The target is a PqqD family protein from Nocardiopsaceae, possibly a single domain of it.

Target sequence: MVKLKSTVKISANEEGALLLDTKRGTYWHLNAVGIRLAEALDVERSVDELVLTVTTDFDVPPDVARRDVRKLLRDMKKARLVEGRIA

Starting nanobody, numbered sequentially along the chain: QVQLVESGGGLVQAGGSLRLSCAASESTSRILAMGWFRQAPGPEREFVATIISFDGATYYRNSVKGRFTISRDNAKNTVYLQMNNMKPEDTAVYYCAAALASDYEFGPVDKYWGQGTQVTVSS

Here is the predicted structure of the unmutated complex.
């Protein structure tokens, strides 16, 4: 189960999106898939739930979605934006 | 290319107030946030405050909450940092920054920085 840290905020509009780490003062770019996943991570989510979100909202095969979700979560954890365990 | 110009730095007694200004050279919808960072002697600039362009939401470093206020004048492409009840620990060079939209999948945002303005708080 994975969740955005409470100190991480989302800013998104038609021109783009970012995550703001209010504790460290760092800004992070996201693409459309990343924004949708970050929005879902306002509560604890499993990898399976996130994969379902991607396959439902974007026309991608499940294997591709799973790979991309896991990569994003690893990158966000390395950046200290999320908490929990990536299963 | 966005250019940022800070002003308003100086010397202030502990408990006093200063107001910093940061004018952006042009308005662009690609600016997603503007903010203030500061650097005391040490390796890193620390976050102070940010304001989000599209909804005006503000966020602060915990040590300045209740004392500092970030605001924006949309007509002038200028953000302000009102610093009240200042402490010697607030002494630093203050930098204005702008975060612009990008097409990257995930990664750190390149910020555009101002030249910095010195703020010194004497005890």
């Amino acid at each position: 189960m994975v969740k955005l840290k409470s100190t991480v905020k989302i800013s998104a509009n038609e021109e783009g999106a970012l995550l703001l780490d209010t504790k460290r003062g760092t800004y992070w770019h996201l693409n459309a898939v990343g924004i949708r996943l970050a929005e879902a991570l306002d509560v604890e989510r499993s990898v399976d739930e996130l994969v379902l979100t991607v396959t439902t909202d974007f026309d991608v095969p499940p294997d591709v979605a799973r790979r991309d979700v896991r990569k994003l979560l690893r990158d966000m954890k390395k950046a200290r934006l999320v908490e929990g365990r990536i299963a | 290319q966005v250019q940022l110009v800070e002003s308003g730095g100086g010397l202030v007694q502990a408990g006093g107030s200063l107001r910093l200004s940061c004018a952006a050279s042009e308005s662009t919808s690609r600016i997603l946030a503007m903010g203030w960072f500061r650097q005391a002697p040490g390796p890193e600039r620390e976050f102070v405050a940010t304001i989000i362009s599209f909804d005006g939401a503000t966020y602060y470093r915990n040590s300045v909450k209740g004392r500092f206020t970030i605001s924006r004048d949309n007509a002038k492409n200028t953000v302000y940092l009102q610093m009240n009840n200042m402490k010697p620990e607030d002494t630093a060079v203050y930098y204005c920054a702008a975060a612009l939209a990008s097409d990257y999948e995930f990664g750190p945002v390149d910020k555009y920085w101002g030249q910095g303005t010195q703020v010194t708080v004497s005890s």

All structures and binding effects described here were computed, not measured.

The first variant was T50V, in the binder's CDR2, where threonine lay against target L20 and Y27 and formed a hydrogen bond with Y27. It ranked worse than the starting design, and no reliable binding pose emerged. Valine has nearly the shape of threonine but lacks its hydroxyl, which suggests that the hydrogen bond mattered.

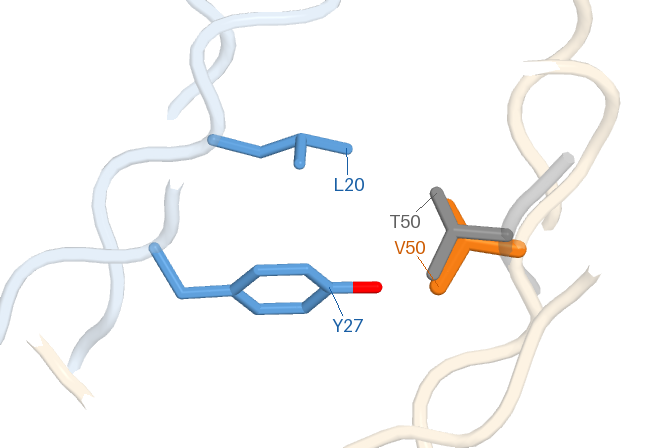
T50V beside target L20 and Y27, with the old side chain in gray, the new one in orange and target residues in blue. Here and below, any dashes link polar atoms that lie close in one sampled model; a bond that most other predictions lack is treated as absent in the text.

T50E replaced the same threonine with a longer, charged residue. The modelled interaction became far weaker, again without a dependable pose. A carboxylate is costly to remove from water, and probably fitted poorly against the target's leucine and tyrosine.

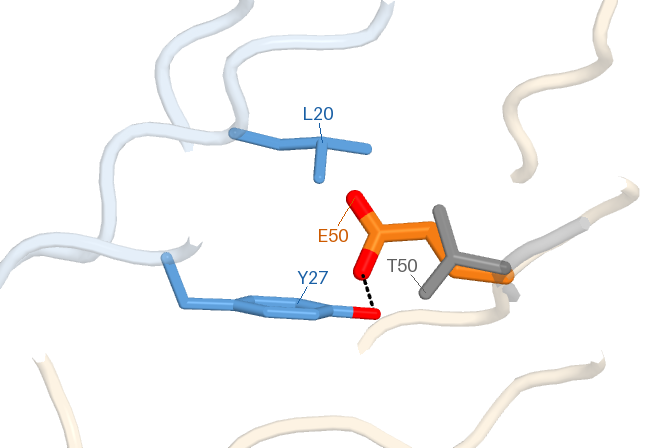
T50E with target L20 and Y27.

In CDR3, G107P changed a glycine whose backbone was hydrogen-bonded to that of target H29. This variant ranked worse, and its placement on the target was uncertain. Proline has no amide hydrogen to donate and restricts the backbone, either of which could have disrupted the pairing.

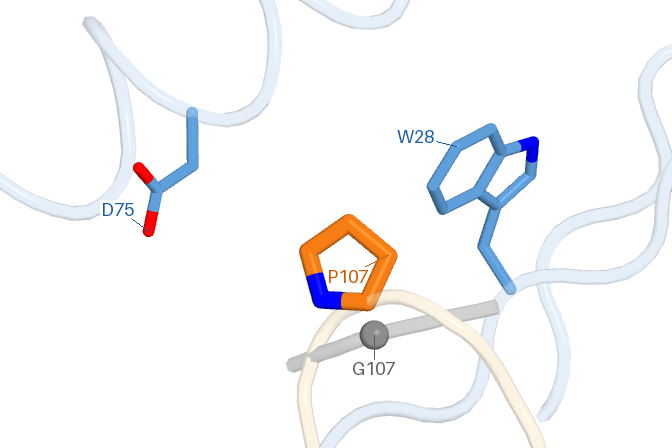
G107P with target W28 and D75.

A99E, also in CDR3, altered an alanine that rested on target Y27. The modelled interaction weakened, and no trustworthy pose was found. A spot occupied by a methyl group may have offered neither the room nor the polar partners that glutamate needs.

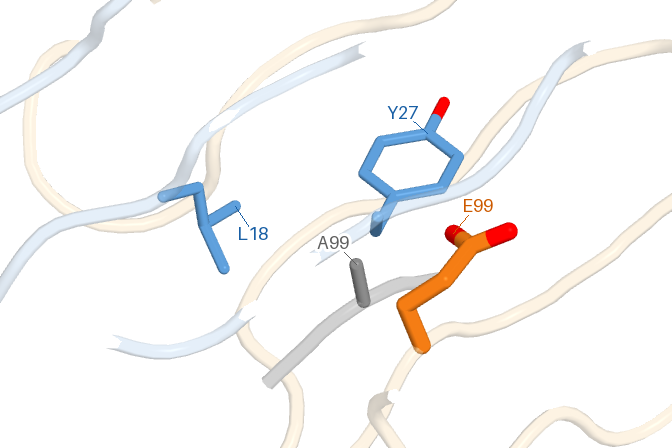
A99E with target L18 and Y27.

Binder K111, near the end of CDR3, also touched target Y27, and the next change was K111L. The modelled interaction grew far stronger, making this the best design so far. Leucine kept the same partner, so the likely gain lay in the quality of the contact: it could cover the aromatic ring without bringing a charge along.

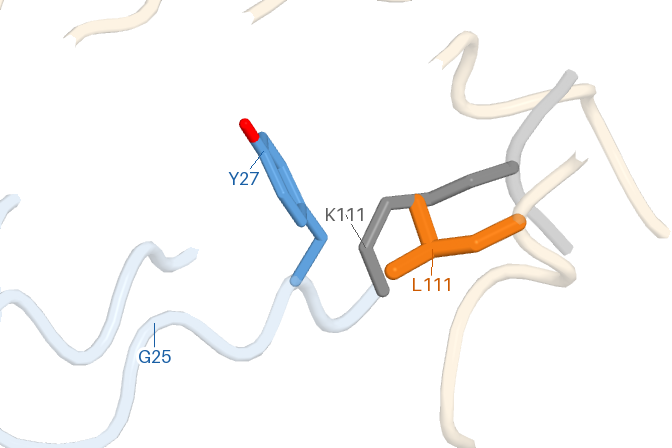
K111L with target G25 and Y27.

With L111 in place, P108H changed a CDR3 proline that sat against target W28. It ranked far worse than the best design so far. Histidine touched both T26 and W28 of the target, while binder F54 lost its contact with target S11. The ring may have shifted the nanobody's seating, and reaching an extra residue was evidently no guarantee of improvement.

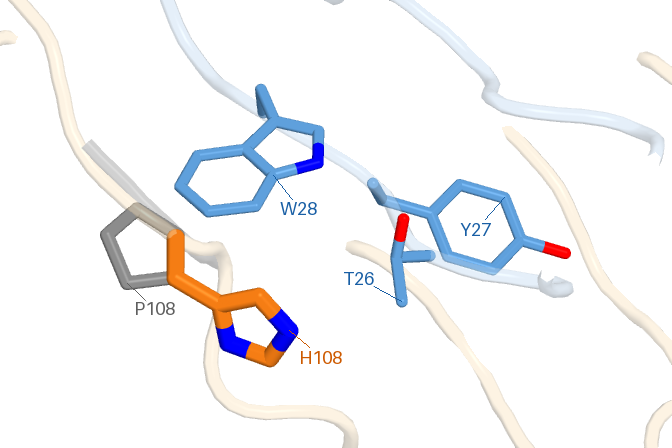
P108H with target T26, Y27 and W28.

P108E put glutamate in place of that proline next to target W28. This variant ranked better and was carried forward along with K111L. Glutamate reached target T26 and W28, just as histidine had, so the contacts alone did not explain the opposite outcomes. A flexible, acidic side chain may simply have been easier to accommodate here than an imidazole ring.

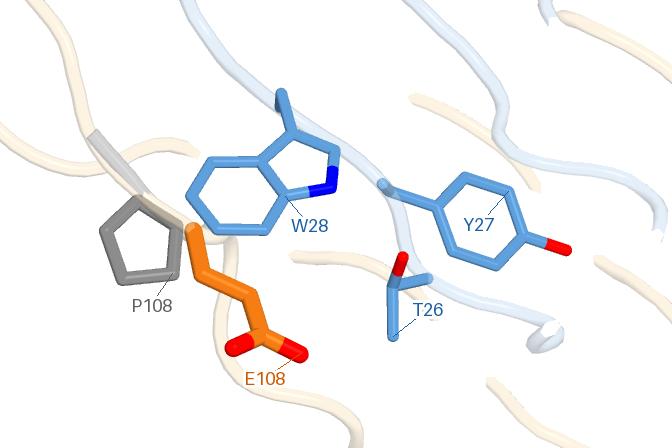
P108E with target T26, Y27 and W28.

T50L returned to the CDR2 threonine, which in the best design so far still touched target Y27 and hydrogen-bonded to it. The modelled interaction was far weaker, and the pose could not be settled. Together with the valine and glutamate results, this suggested that the site needed both small size and a hydroxyl, since both longer replacements cost more than valine had.

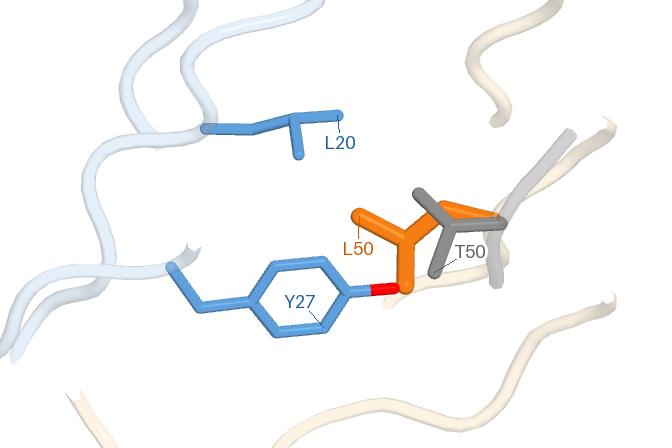
T50L with target L20 and Y27.

D55N removed the charge from a CDR2 aspartate that was hydrogen-bonded to target S11. The ranking hardly moved, and the change was not kept. Asparagine preserved the bond, and binder Y59 gained a contact with the same serine. The site apparently accepted a neutral polar partner as readily as a charged one.

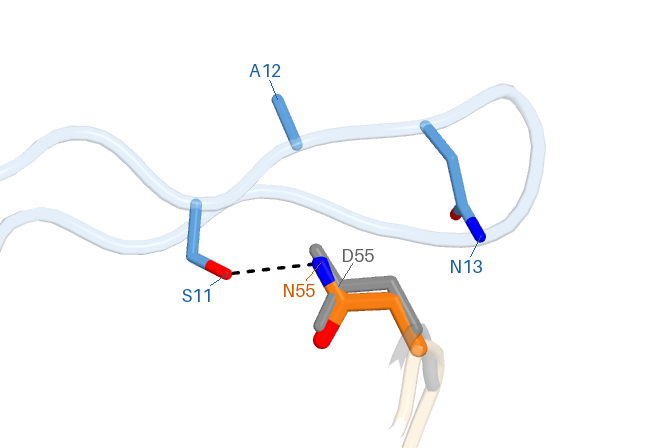
D55N with target S11, A12 and N13.

L100P changed a CDR3 leucine that had no persistent contact with the target. The modelled interaction strengthened, and P100 joined L111 and E108 in the best design so far. Proline made no lasting contact either, but the interface shifted elsewhere. Binder R30 gained a hydrogen bond to the backbone of target E15, binder T50 touched target L20, and binder S102 met target H29. Binder F54 lost contact with target L18, and binder Y104 lost a backbone hydrogen bond to target H29. The benefit was probably indirect, with proline holding the loop in a favorable shape.

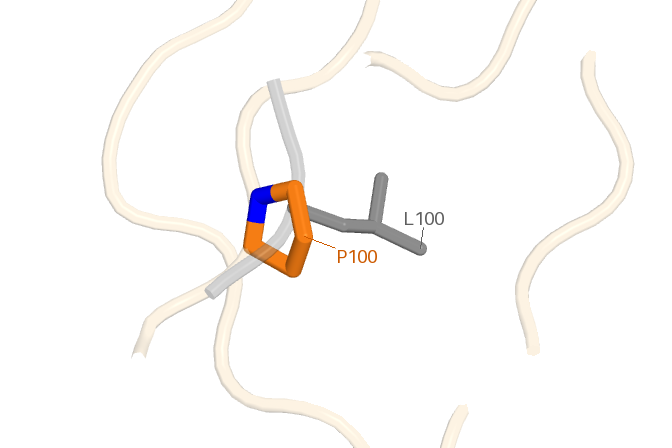
L100P, with no target residue near enough to be drawn.

Further along CDR3, Y104K replaced a tyrosine that leaned on target H29. It ranked about level with the best design so far and was set aside. Lysine gave up that packing but made a backbone hydrogen bond to the histidine, perhaps an even exchange.

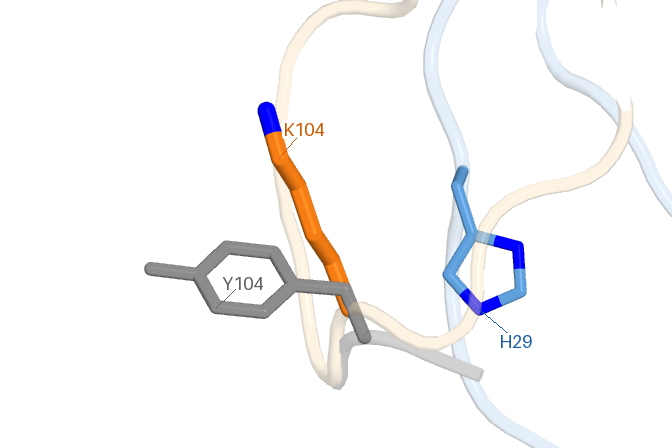
Y104K with target H29.

Y104R substituted arginine for the same tyrosine beside target H29. The modelled interaction was essentially unchanged, so tyrosine stayed. Arginine both packed against the histidine and made the backbone hydrogen bond. Since three different side chains performed alike, the position probably depended little on side-chain identity.

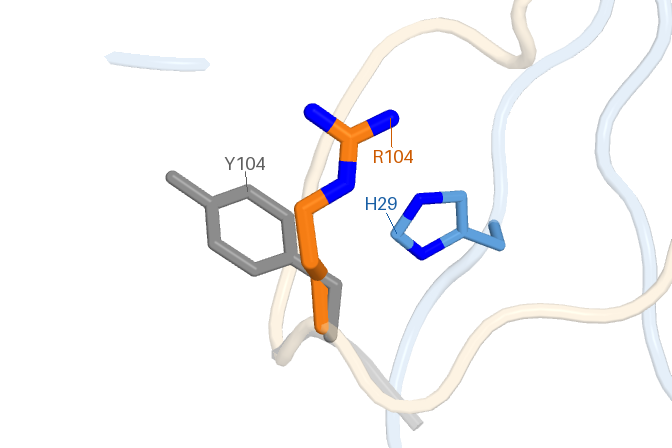
Y104R with target H29.

G107T added a side chain to the binder glycine paired with the backbone of target H29. The ranking stayed about the same, and glycine was retained. Threonine kept the pairing and also touched the histidine, although binder E105 lost its backbone hydrogen bond with target N31. Glycine itself was thus dispensable, which supported the idea that proline had interfered through its unusual backbone.

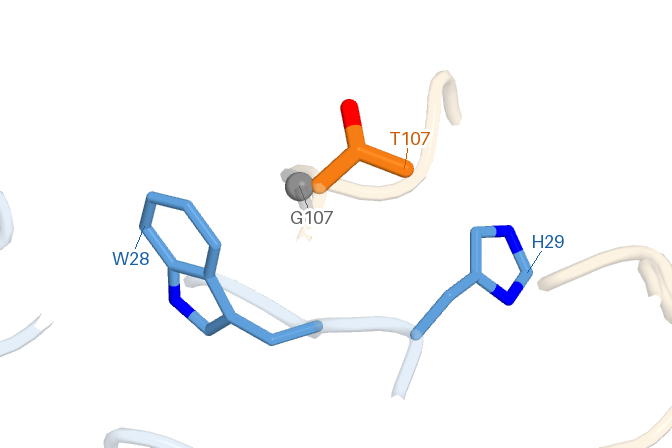
G107T with target W28 and H29.

S102A removed the hydroxyl from a CDR3 serine in contact with target H29. This made no appreciable difference to the modelled interaction and was not adopted. Alanine maintained the contact, binder Y104 regained its backbone hydrogen bond to the histidine, and binder L32 lost touch with target L18. This hydroxyl, unlike that of binder T50, seemed to contribute little.

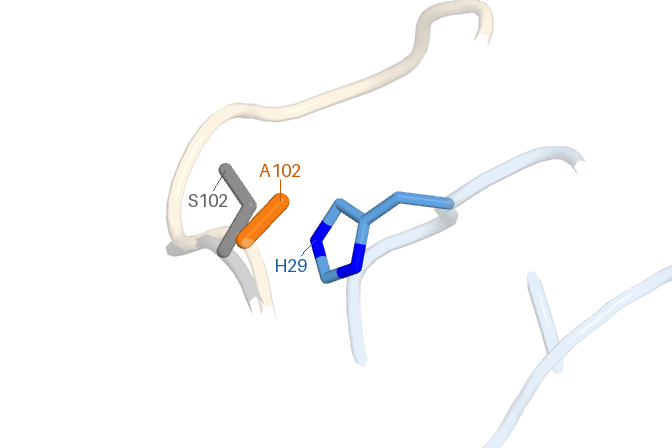
S102A with target H29.

F54R changed a CDR2 phenylalanine that spread across target S11, A12, N13, G16 and A17 and made a backbone hydrogen bond to N13. The variant ranked far worse. Arginine only touched target N13 and hydrogen-bonded to the backbone of A12. Binder Y59 gained a contact with target T22 but lost its hydrogen bond to S11. The bond from binder R30 to target E15 also disappeared, as did the contact between binder F47 and target L20. A flexible, charged chain probably could not replace the broad, flat cover that the ring gave these small residues.

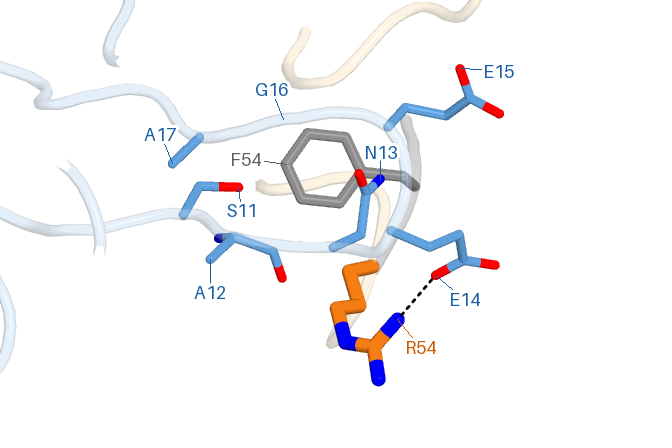
F54R with the target segment from S11 to A17.

E105L altered a CDR3 glutamate whose backbone was hydrogen-bonded to that of target N31. The modelled interaction became far weaker. Leucine kept the bond and packed against the asparagine, and binder R30 formed a salt bridge with target E15. However, binder F54 lost its bond to target N13 and its contact with A17, and binder Y59 lost its bond to target S11. A hydrophobic residue at this polar site may have disturbed the fit as far away as CDR2, though the local contacts did not show how.

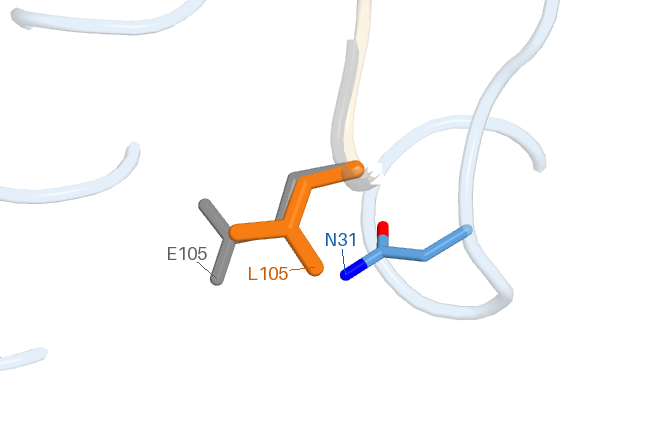
E105L with target N31.

The best design overall was L100P/P108E/K111L. It ranked far better than the starting nanobody, and its interface was predicted with confidence.

Final sequence: QVQLVESGGGLVQAGGSLRLSCAASESTSRILAMGWFRQAPGPEREFVATIISFDGATYYRNSVKGRFTISRDNAKNTVYLQMNNMKPEDTAVYYCAAAPASDYEFGEVDLYWGQGTQVTVSS

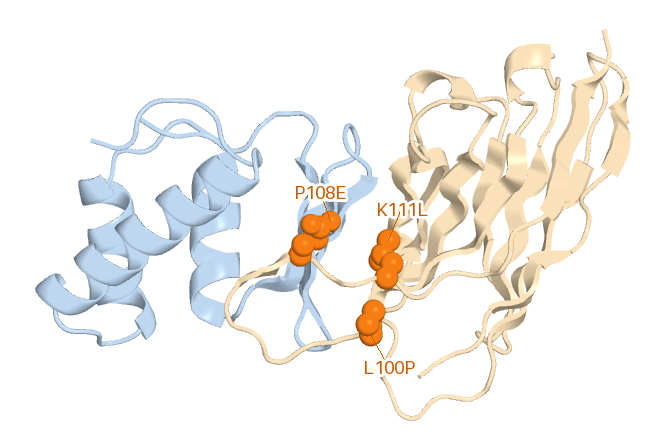
The final complex, with the target in pale blue, the binder in pale orange and the side chains that differ from the start as orange spheres.

The predictions favor a binder that surrounds target Y27 with uncharged side chains. Binder A33, F37, T50, A99, V109 and L111 all met this ring. Position 50 did best with the small, hydrogen-bonding threonine, position 99 with alanine rather than glutamate, and position 111 with leucine rather than lysine.

They also favor a CDR3 whose backbone pairs with the target, through binder V109 to target Y27, G107 to H29 and E105 to N31. Proline was preferred at binder position 100, away from the target, and glutamate at 105 and 108. Binder F106 lay among target W28, L30, L72, D75, M76, A79 and L81 and looked like a hydrophobic anchor, although it was never varied. In CDR2, the aromatic F54 was favored for covering the target between S11 and A17. Binder positions 55, 102 and 104 tolerated the changes tried.

The predictions argue against larger or hydroxyl-free residues at binder position 50, charged residues packed against target Y27, and proline within the backbone pairing. They likewise disfavor arginine at binder position 54, leucine at 105 and histidine at 108, even though each made a new contact.